User: The target is a bacterial UDP-N-acetylglucosamine kinase: MYVVGGPSGSGKSILFPPDRFGVDFFYVDWRAAELHGSPQGIPPEVRRKAGQECESFIESHILDRKSFATETTLRTKVALSQATRARANGFQTTLIYVSTDDPDVNVSRVTARGLAGGHCAPEPEIRAIYAASLRNLPAAVRVFDRVECFDTTPHGTRPSQVATFAAGELSRVACARPTWINELLRCCDQTTPL
The starting binder is a nanobody: EVQLVESGGGLVQPGGSLRLSCAASGFNLRVHFIAWFRQAPGKEREGVSGIVIFRGSTYYADSVKGRFTISSDNAKNTVYLQMNSLRPEDTAVYYCARKRLIGTRLFSTEGPDYWGKGTLVTVSS

In silico complex, binder last:
């Protein structure tokens, strides 16, 4: 089970596209756009239907023991519950988490995508998702077998892998870290073994 | 009815260029995965390139990266494959396909719900 996670506008699907894993995938926002016929103006009932289809996809792949990938903002703990179910059924679970160190970057990127005819959201919602996603990340580190963290704050370069957690423990960290990684480490490091 | 019509195939010399077109009718390209597949004589059909227009996302098989470019013209409901630096091993029938955006891996040959008839590309001296 692979999950690509992080706030809207962090570059999740562009930098970690679904073909990278070589597995079946379900990205709820992509399905919602397909059902609606547009990435913009998607009614709540269409998003709910896409979410229900995603849960059916996950359940069938767990039952059939087939590897799969999904995408989440991590605004809620739904992906943690999905990962917990998958682990209980013998899956290895990996979260690829992508964020910026500045929610203004996320606002700018989502706004530009909306002007280009892609998915858009109000600025307050973008900021709320950013904060909620980072707030839920420490819990995700405890739930997933592996968490790989990437920063996309600067300047159109390849994403920087800034940390890796295995079995809830830090296994790798970059020398130069974004602030959100230092905050994550503080939240996770209550009694870190040497 | 949903239709995909390929054009632009032909005979070219090694190092040459071709541009394939896939004209779609009966659906909106913007919200589907449109892909090019190819089948060389005696080989299985393989994924070449794909596009998700509303995401601005493009995908390439490793064998064609840097040589092939996929693009779209939404006003014409058409997808293009620009093929540069062509090699004899690129000789194949090229198919345009529509796939559901999700549910299967990107270049699964079982993923597409509609296929074009194909256009032949021959790369020969």
């Amino acid at each position: 089970m692979y999950v690509v996670g992080g706030p809207s506008g962090s570059g999740k699907s562009i930098l970690f596209p679904p073909d990278r894993f070589g597995v079946d995938f379900f990205y709820v926002d992509w399905r919602a756009a397909e059902l609606h016929g547009s990435p913009q103006g998607i009614p709540p009932e269409v998003r709910r239907k896409a979410g229900q289809e995603c849960e059916s996809f996950i359940e069938s792949h767990i039952l059939d023991r087939k590897s799969f990938a999904t995408e989440t903002t991590l605004r809620t703990k739904v992906a943690l519950s999905q990962a917990t179910r998958a682990r209980a059924n013998g899956f290895q679970t990996t979260l690829i988490y992508v964020s910026t160190d500045d929610p203004d970057v996320n606002v700018s990127r989502v706004t530009a995508r909306g002007l280009a005819g892609g998915h858009c959201a109000p600025e307050p919602e973008i900021r709320a998702i950013y904060a909620a996603s980072l707030r839920n990340l420490p819990a995700a580190v405890r739930v997933f077998d592996r968490v790989e963290c990437f920063d996309t704050t600067p300047h159109g370069t390849r994403p920087s892998q800034v940390a890796t957690f295995a079995a809830g423990e830090l296994s790798r960290v970059a020398c130069a870290r974004p602030t959100w990684i230092n905050e994550l480490l503080r939240c996770c490091d209550q009694t870190t073994p040497l | 009815e949903v239709q995909l019509v390929e054009s632009g195939g032909g005979l070219v010399q090694p190092g040459g260029s071709l541009r394939l077109s896939c004209a779609a009718s009966g659906f909106n390209l913007r919200v589907h995965f449109i892909a090019w597949f190819r089948q060389a004589p005696g080989k299985e059909r393989e994924g070449v390139s794909g596009i998700v227009i509303f995401r601005g996302s493009t995908y390439y098989a490793d064998s064609v990266k840097g040589r092939f470019t996929i693009s779209s013209d939404n006003a014409k409901n058409t997808v293009y494959l620009q093929m540069n630096s062509l090699r004899p091993e690129d000789t194949a029938v090229y198919y345009c396909a529509r796939k559901r955006l999700i549910g299967t891996r990107l270049f699964s040959t079982e993923g597409p719900d509609y296929w074009g008839k194909g256009t032949l590309v021959t790369v020969s001296s």
Where do they meet?

Advisor: Numbering sequentially along each chain, the site spans the target's P17 to Y27 stretch, the helix bearing W30, R31, A33 and E34, and the loop from G37 to P39. The nanobody uses all three CDRs. Every structure and binding outcome here is a prediction, with no measured affinity behind it.

User: How does the R55E design stack up against the starting binder?

Advisor: Ahead of it in predicted binding, so R55E is carried forward. Both side chains at this CDR2 position lie against the target's W30, but arginine also sits near its positively charged R113. Glutamate probably helps by removing that repulsion.

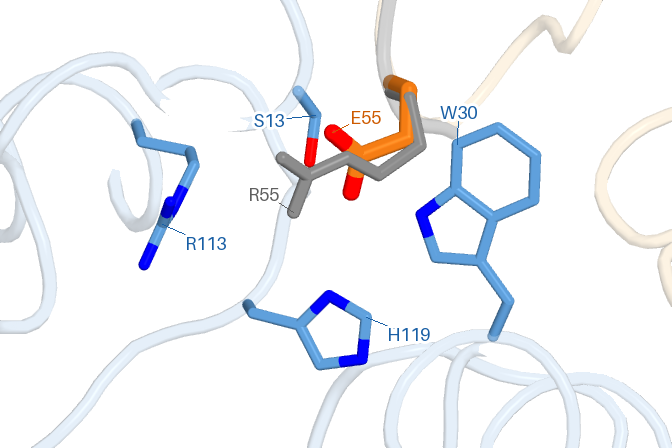
R55E near the target's W30 and R113, with the old side chain gray, the new one orange and target residues blue. Throughout, dashed lines are the polar contacts of just the one model drawn; a bond that most other predictions lack is treated as absent in the text.

User: Is G103D an upgrade?

Advisor: No, a large predicted downgrade. G103 in CDR3 makes a backbone-to-backbone hydrogen bond with the target's F25, while the aspartate design has no reliable docked position. The close approach may leave no room for a side chain.

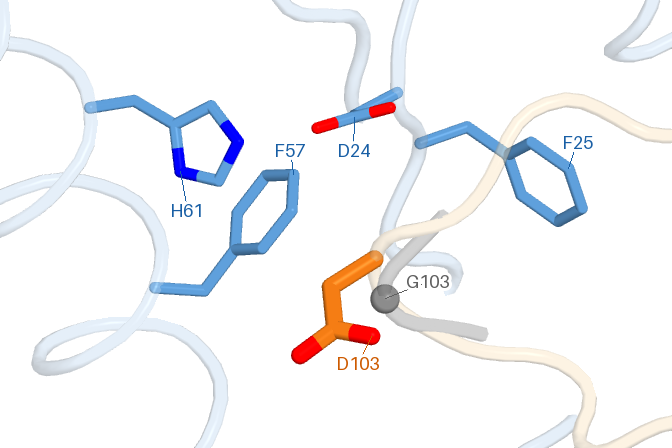
G103D with the target's D24, F25, F57 and H61.

User: Is complex formation favoured or disfavoured by F54N?

Advisor: Strongly disfavoured in the model. F54 in CDR2 rests against the target's W30, A33, P39 and H119. With asparagine, no convincing complex emerges, suggesting that a small polar group cannot replace the ring on this largely nonpolar patch.

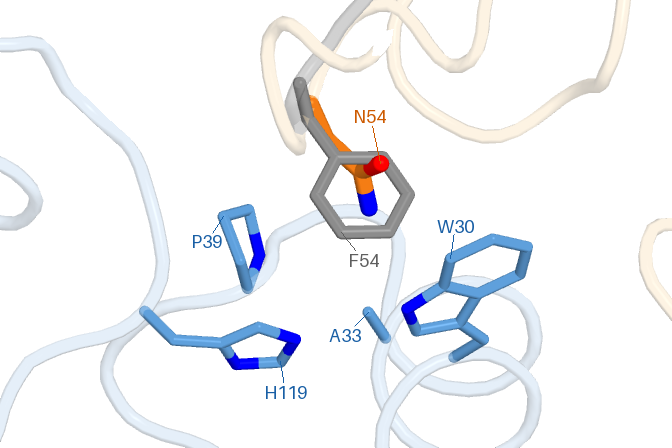
F54N with the target's W30, A33, P39 and H119.

User: Estimate whether L106F improves, impairs or maintains binding.

Advisor: It is predicted to maintain it, and leucine stays. L106 in CDR3 touches the target's D19 and F25. Phenylalanine also reaches P18 and W30, but the binder's Y59 loses P18, so the changes may cancel.

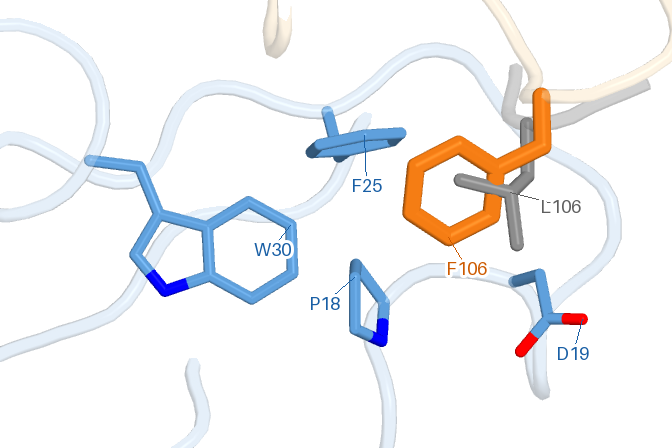
L106F with the target's P18, D19, F25 and W30.

User: Weaker or stronger: the binder with I102T?

Advisor: Stronger, by prediction, so I102T joins R55E in the running best. This CDR3 position keeps the target's F25, F26 and Y27 and trades R31 for W30. Threonine is branched like isoleucine but smaller and more polar, which may fit better here.

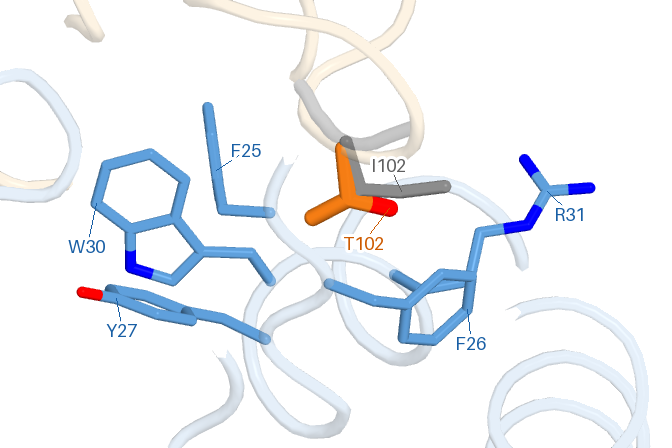
I102T with the target's F25, F26, Y27, W30 and R31.

User: How does Y59R compare with the running best?

Advisor: It falls behind in computed binding. Y59 in CDR2 lies against the target's P18 and D19. Arginine swaps P18 for P17 and forms a salt bridge with D19, which apparently does not make up for losing a ring against proline.

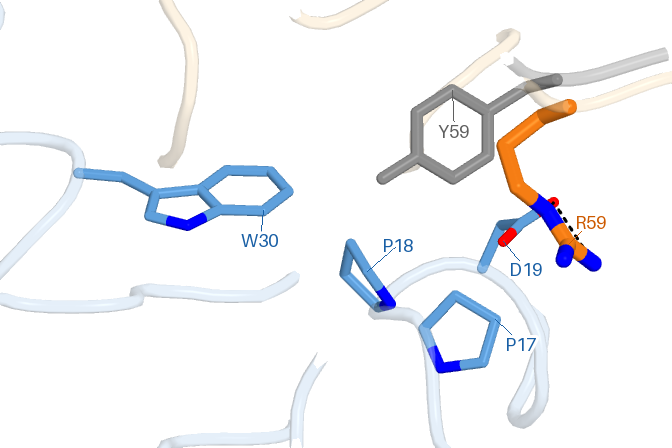
Y59R with the target's P17, P18 and D19.

User: Would V52I be an upgrade?

Advisor: No, more of a predicted sidegrade, so valine remains. Either residue at this CDR2 position touches the target's W30, and the extra carbon finds no new partner.

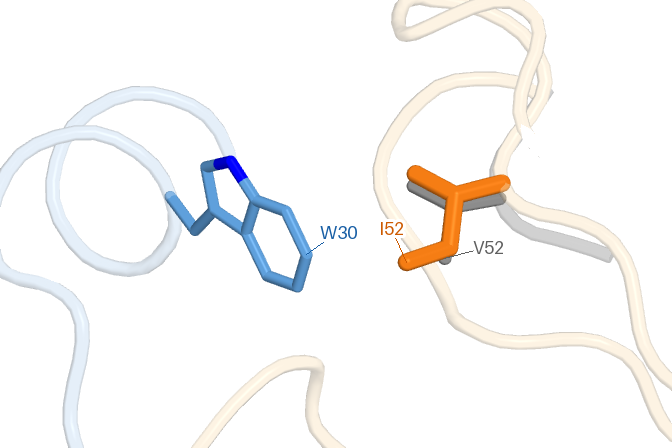
V52I beside the target's W30.

User: Does R105G favour or disfavour the complex?

Advisor: The model disfavours it heavily. R105 in CDR3 leans on the target's G22 and V23, and its backbone hydrogen-bonds to D24. Glycine only grazes V23, D24 and F25. The binder's L101 also loses E34 and its T102 loses W30, despite new contacts from its R30 and F54. CDR3 may have become too loose.

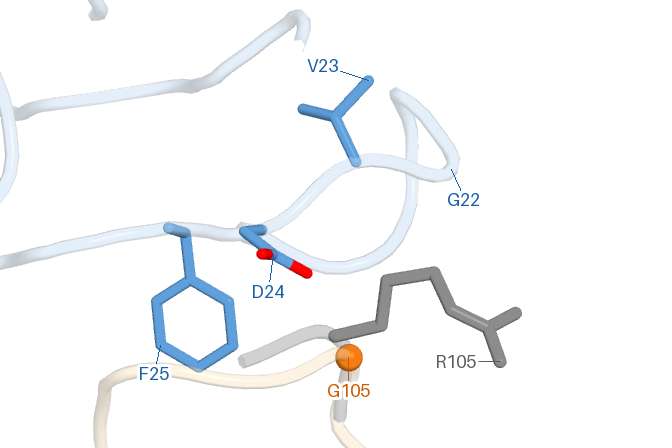
R105G with the target's G22, V23, D24 and F25.

User: What is the estimate for V31H?

Advisor: It likely impairs binding, according to the prediction. The binder's V31 in CDR1 nestles against the target's A33, E34 and G37. Histidine retains only G37, hydrogen-bonding to its backbone, while the binder's R30 loses its bond to G117. The ring may be too bulky to sit against the helix.

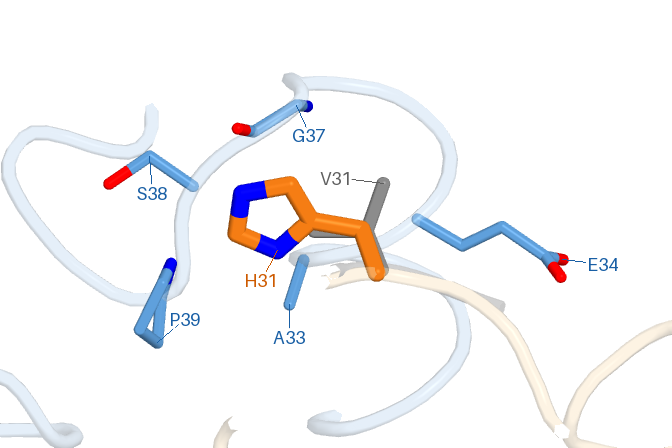
V31H with the target's A33, E34 and G37.

User: Is the binder weaker or stronger with R100K?

Advisor: Neither, as modelled, and arginine is kept. Both residues at this CDR3 position touch the target's E34. Lysine also comes near the like-charged R31, at no evident cost.

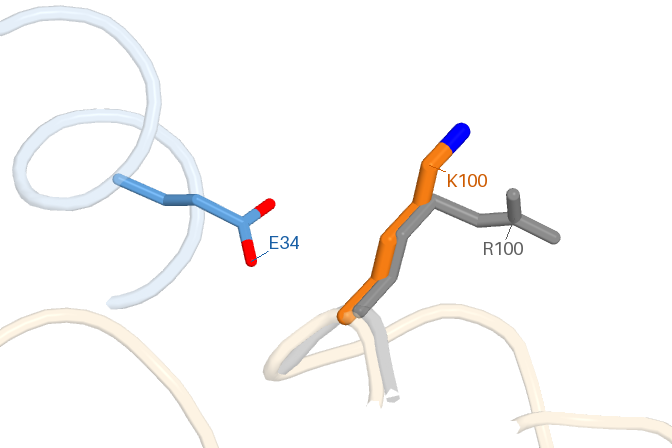
R100K beside the target's E34.

User: Where does L101E stand against the running best?

Advisor: Far behind in predicted binding. L101 in CDR3 contacts the target's W30 and E34, with a hydrogen bond from its backbone to E34. Glutamate merely brushes E34, and the binder's Y59 loses D19. The mutation probably both sacrifices nonpolar packing and brings two negative charges together.

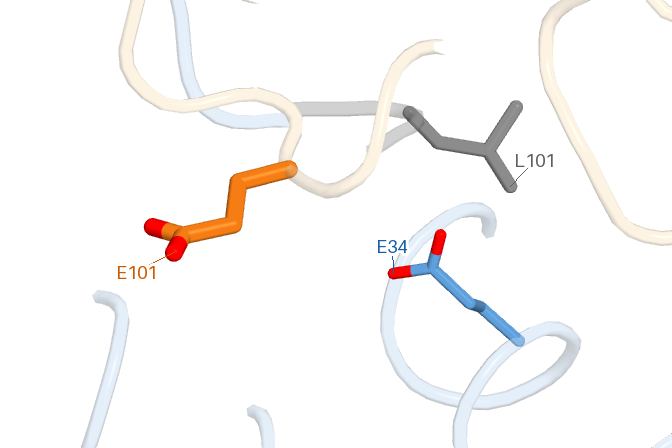
L101E beside the target's E34, with the old binder laid onto the new pose.

User: Does L106D count as an upgrade?

Advisor: No, the prediction is a steep downgrade. Leucine's contacts with the target's D19 and F25 give way to an uncertain binding position. Since phenylalanine is tolerated, this spot seems to need a hydrophobic group, and aspartate may also repel D19.

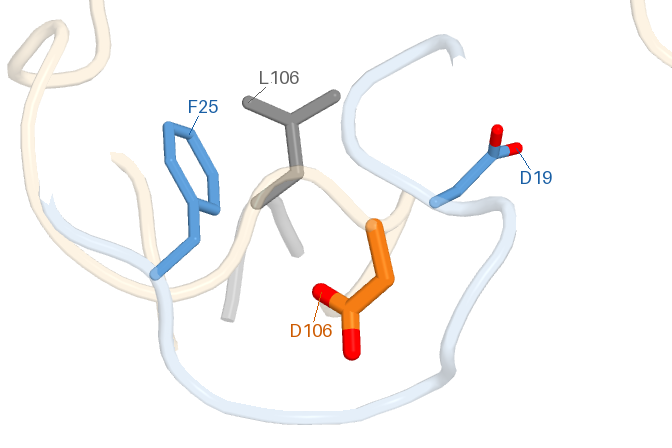
L106D with the target's D19 and F25.

User: Is complex formation favoured or disfavoured by E55P?

Advisor: Sharply disfavoured, in the computed result. The binder's E55 touches the target's W30, whereas proline holds no lasting contact. Neighbouring F54 also leaves W30 and picks up G118. Proline lacks the reach of arginine or glutamate and may distort CDR2.

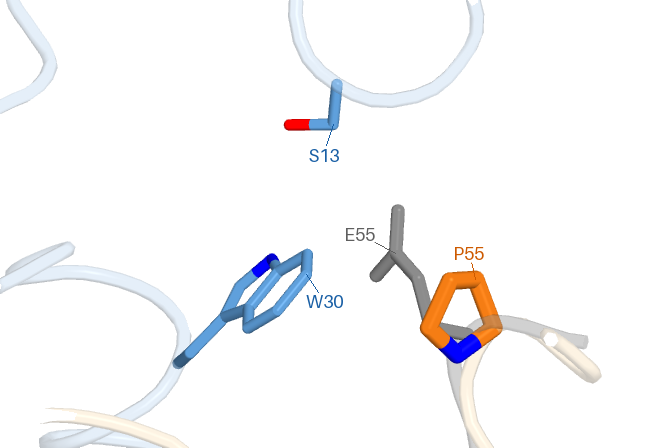
E55P with the target's S13 and W30.

User: Does R105P improve, impair or maintain binding?

Advisor: It is expected to impair it. Proline touches the target's V23 and D24 but gives up G22 and the hydrogen bond to D24. The binder's L106 gains P18, while its Y59, L101 and T102 lose D19, E34 and W30 respectively. Glycine and proline both lack that bond, so arginine may help seat the whole loop.

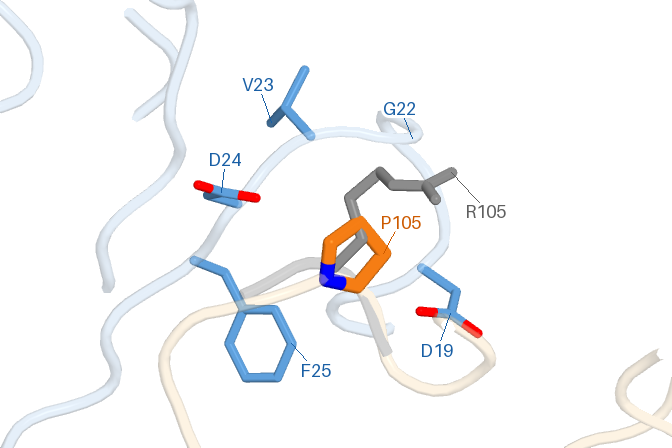
R105P with the target's G22, V23 and D24.

User: Weaker or stronger with the binder's R30N?

Advisor: Neither, by prediction, so arginine stays. In CDR1 it hydrogen-bonds to the backbone of the target's G117, while asparagine only skims P39. The binder's F54 gains H119 and its Y59 loses D19. The G117 bond appears dispensable.

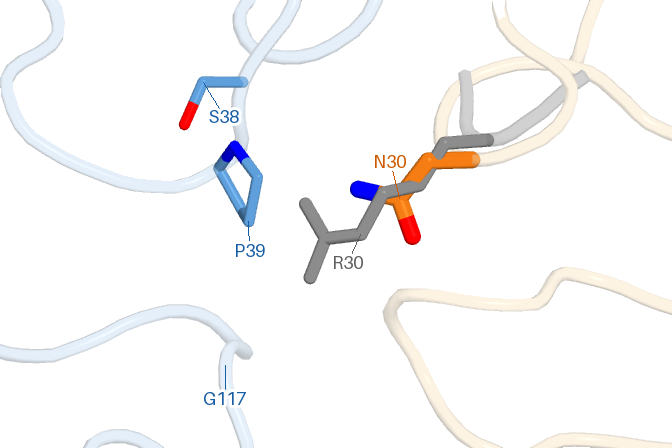
The binder's R30N with the target's P39 and G117.

User: How does T104G stack up against the running best?

Advisor: Far behind it in modelled binding. T104 in CDR3 has only glancing contact with the target's D24 and F25. Glycine adds a backbone-to-backbone hydrogen bond with F25. The binder's R105 gains one to G22 and its F54 reaches H119, while its L101 loses packing against E34. These contacts do not explain the drop; a second glycine beside G103 may make the loop too flexible.

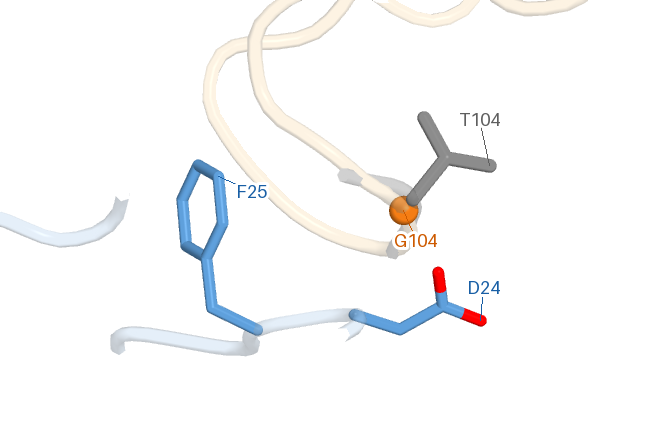
T104G with the target's D24 and F25.

User: Which design is best overall?

Advisor: The one carrying R55E and I102T. It is predicted to bind far better than the start, with moderate confidence in its interface.
Its sequence is: EVQLVESGGGLVQPGGSLRLSCAASGFNLRVHFIAWFRQAPGKEREGVSGIVIFEGSTYYADSVKGRFTISSDNAKNTVYLQMNSLRPEDTAVYYCARKRLTGTRLFSTEGPDYWGKGTLVTVSS

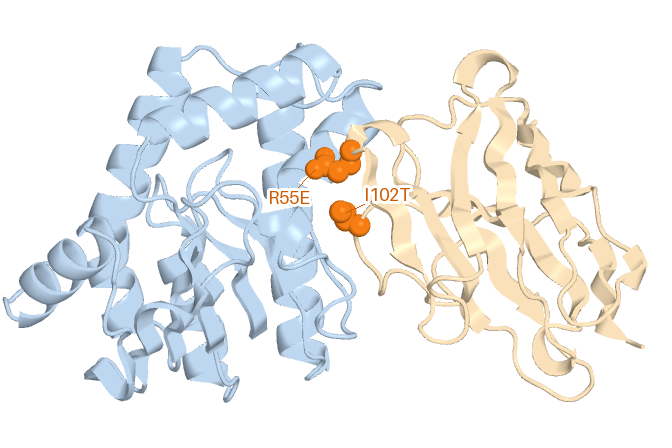
The final complex, with the target pale blue, the binder pale orange and the side chains changed from the start as orange spheres.

User: What does this target want from a binder?

Advisor: The predictions favour covering the target's W30 with the binder's hydrophobic F54 and L101, supported by valine or isoleucine at 52. They prefer glutamate at 55, near the target's R113, and compact valine at 31, against the helix.

Along the target's P18 to Y27 stretch, they favour tyrosine at binder position 59, threonine at 102, glycine at 103, threonine at 104, arginine at 105 and leucine or phenylalanine at 106. Binder positions 30 and 100 tolerate asparagine and lysine respectively.

They argue against acidic residues at 101, 103 and 106, a small polar residue at 54, glycine at 104 or 105, and proline at 55 or 105. An added hydrogen bond or salt bridge does not by itself improve predicted binding, especially when existing packing is lost.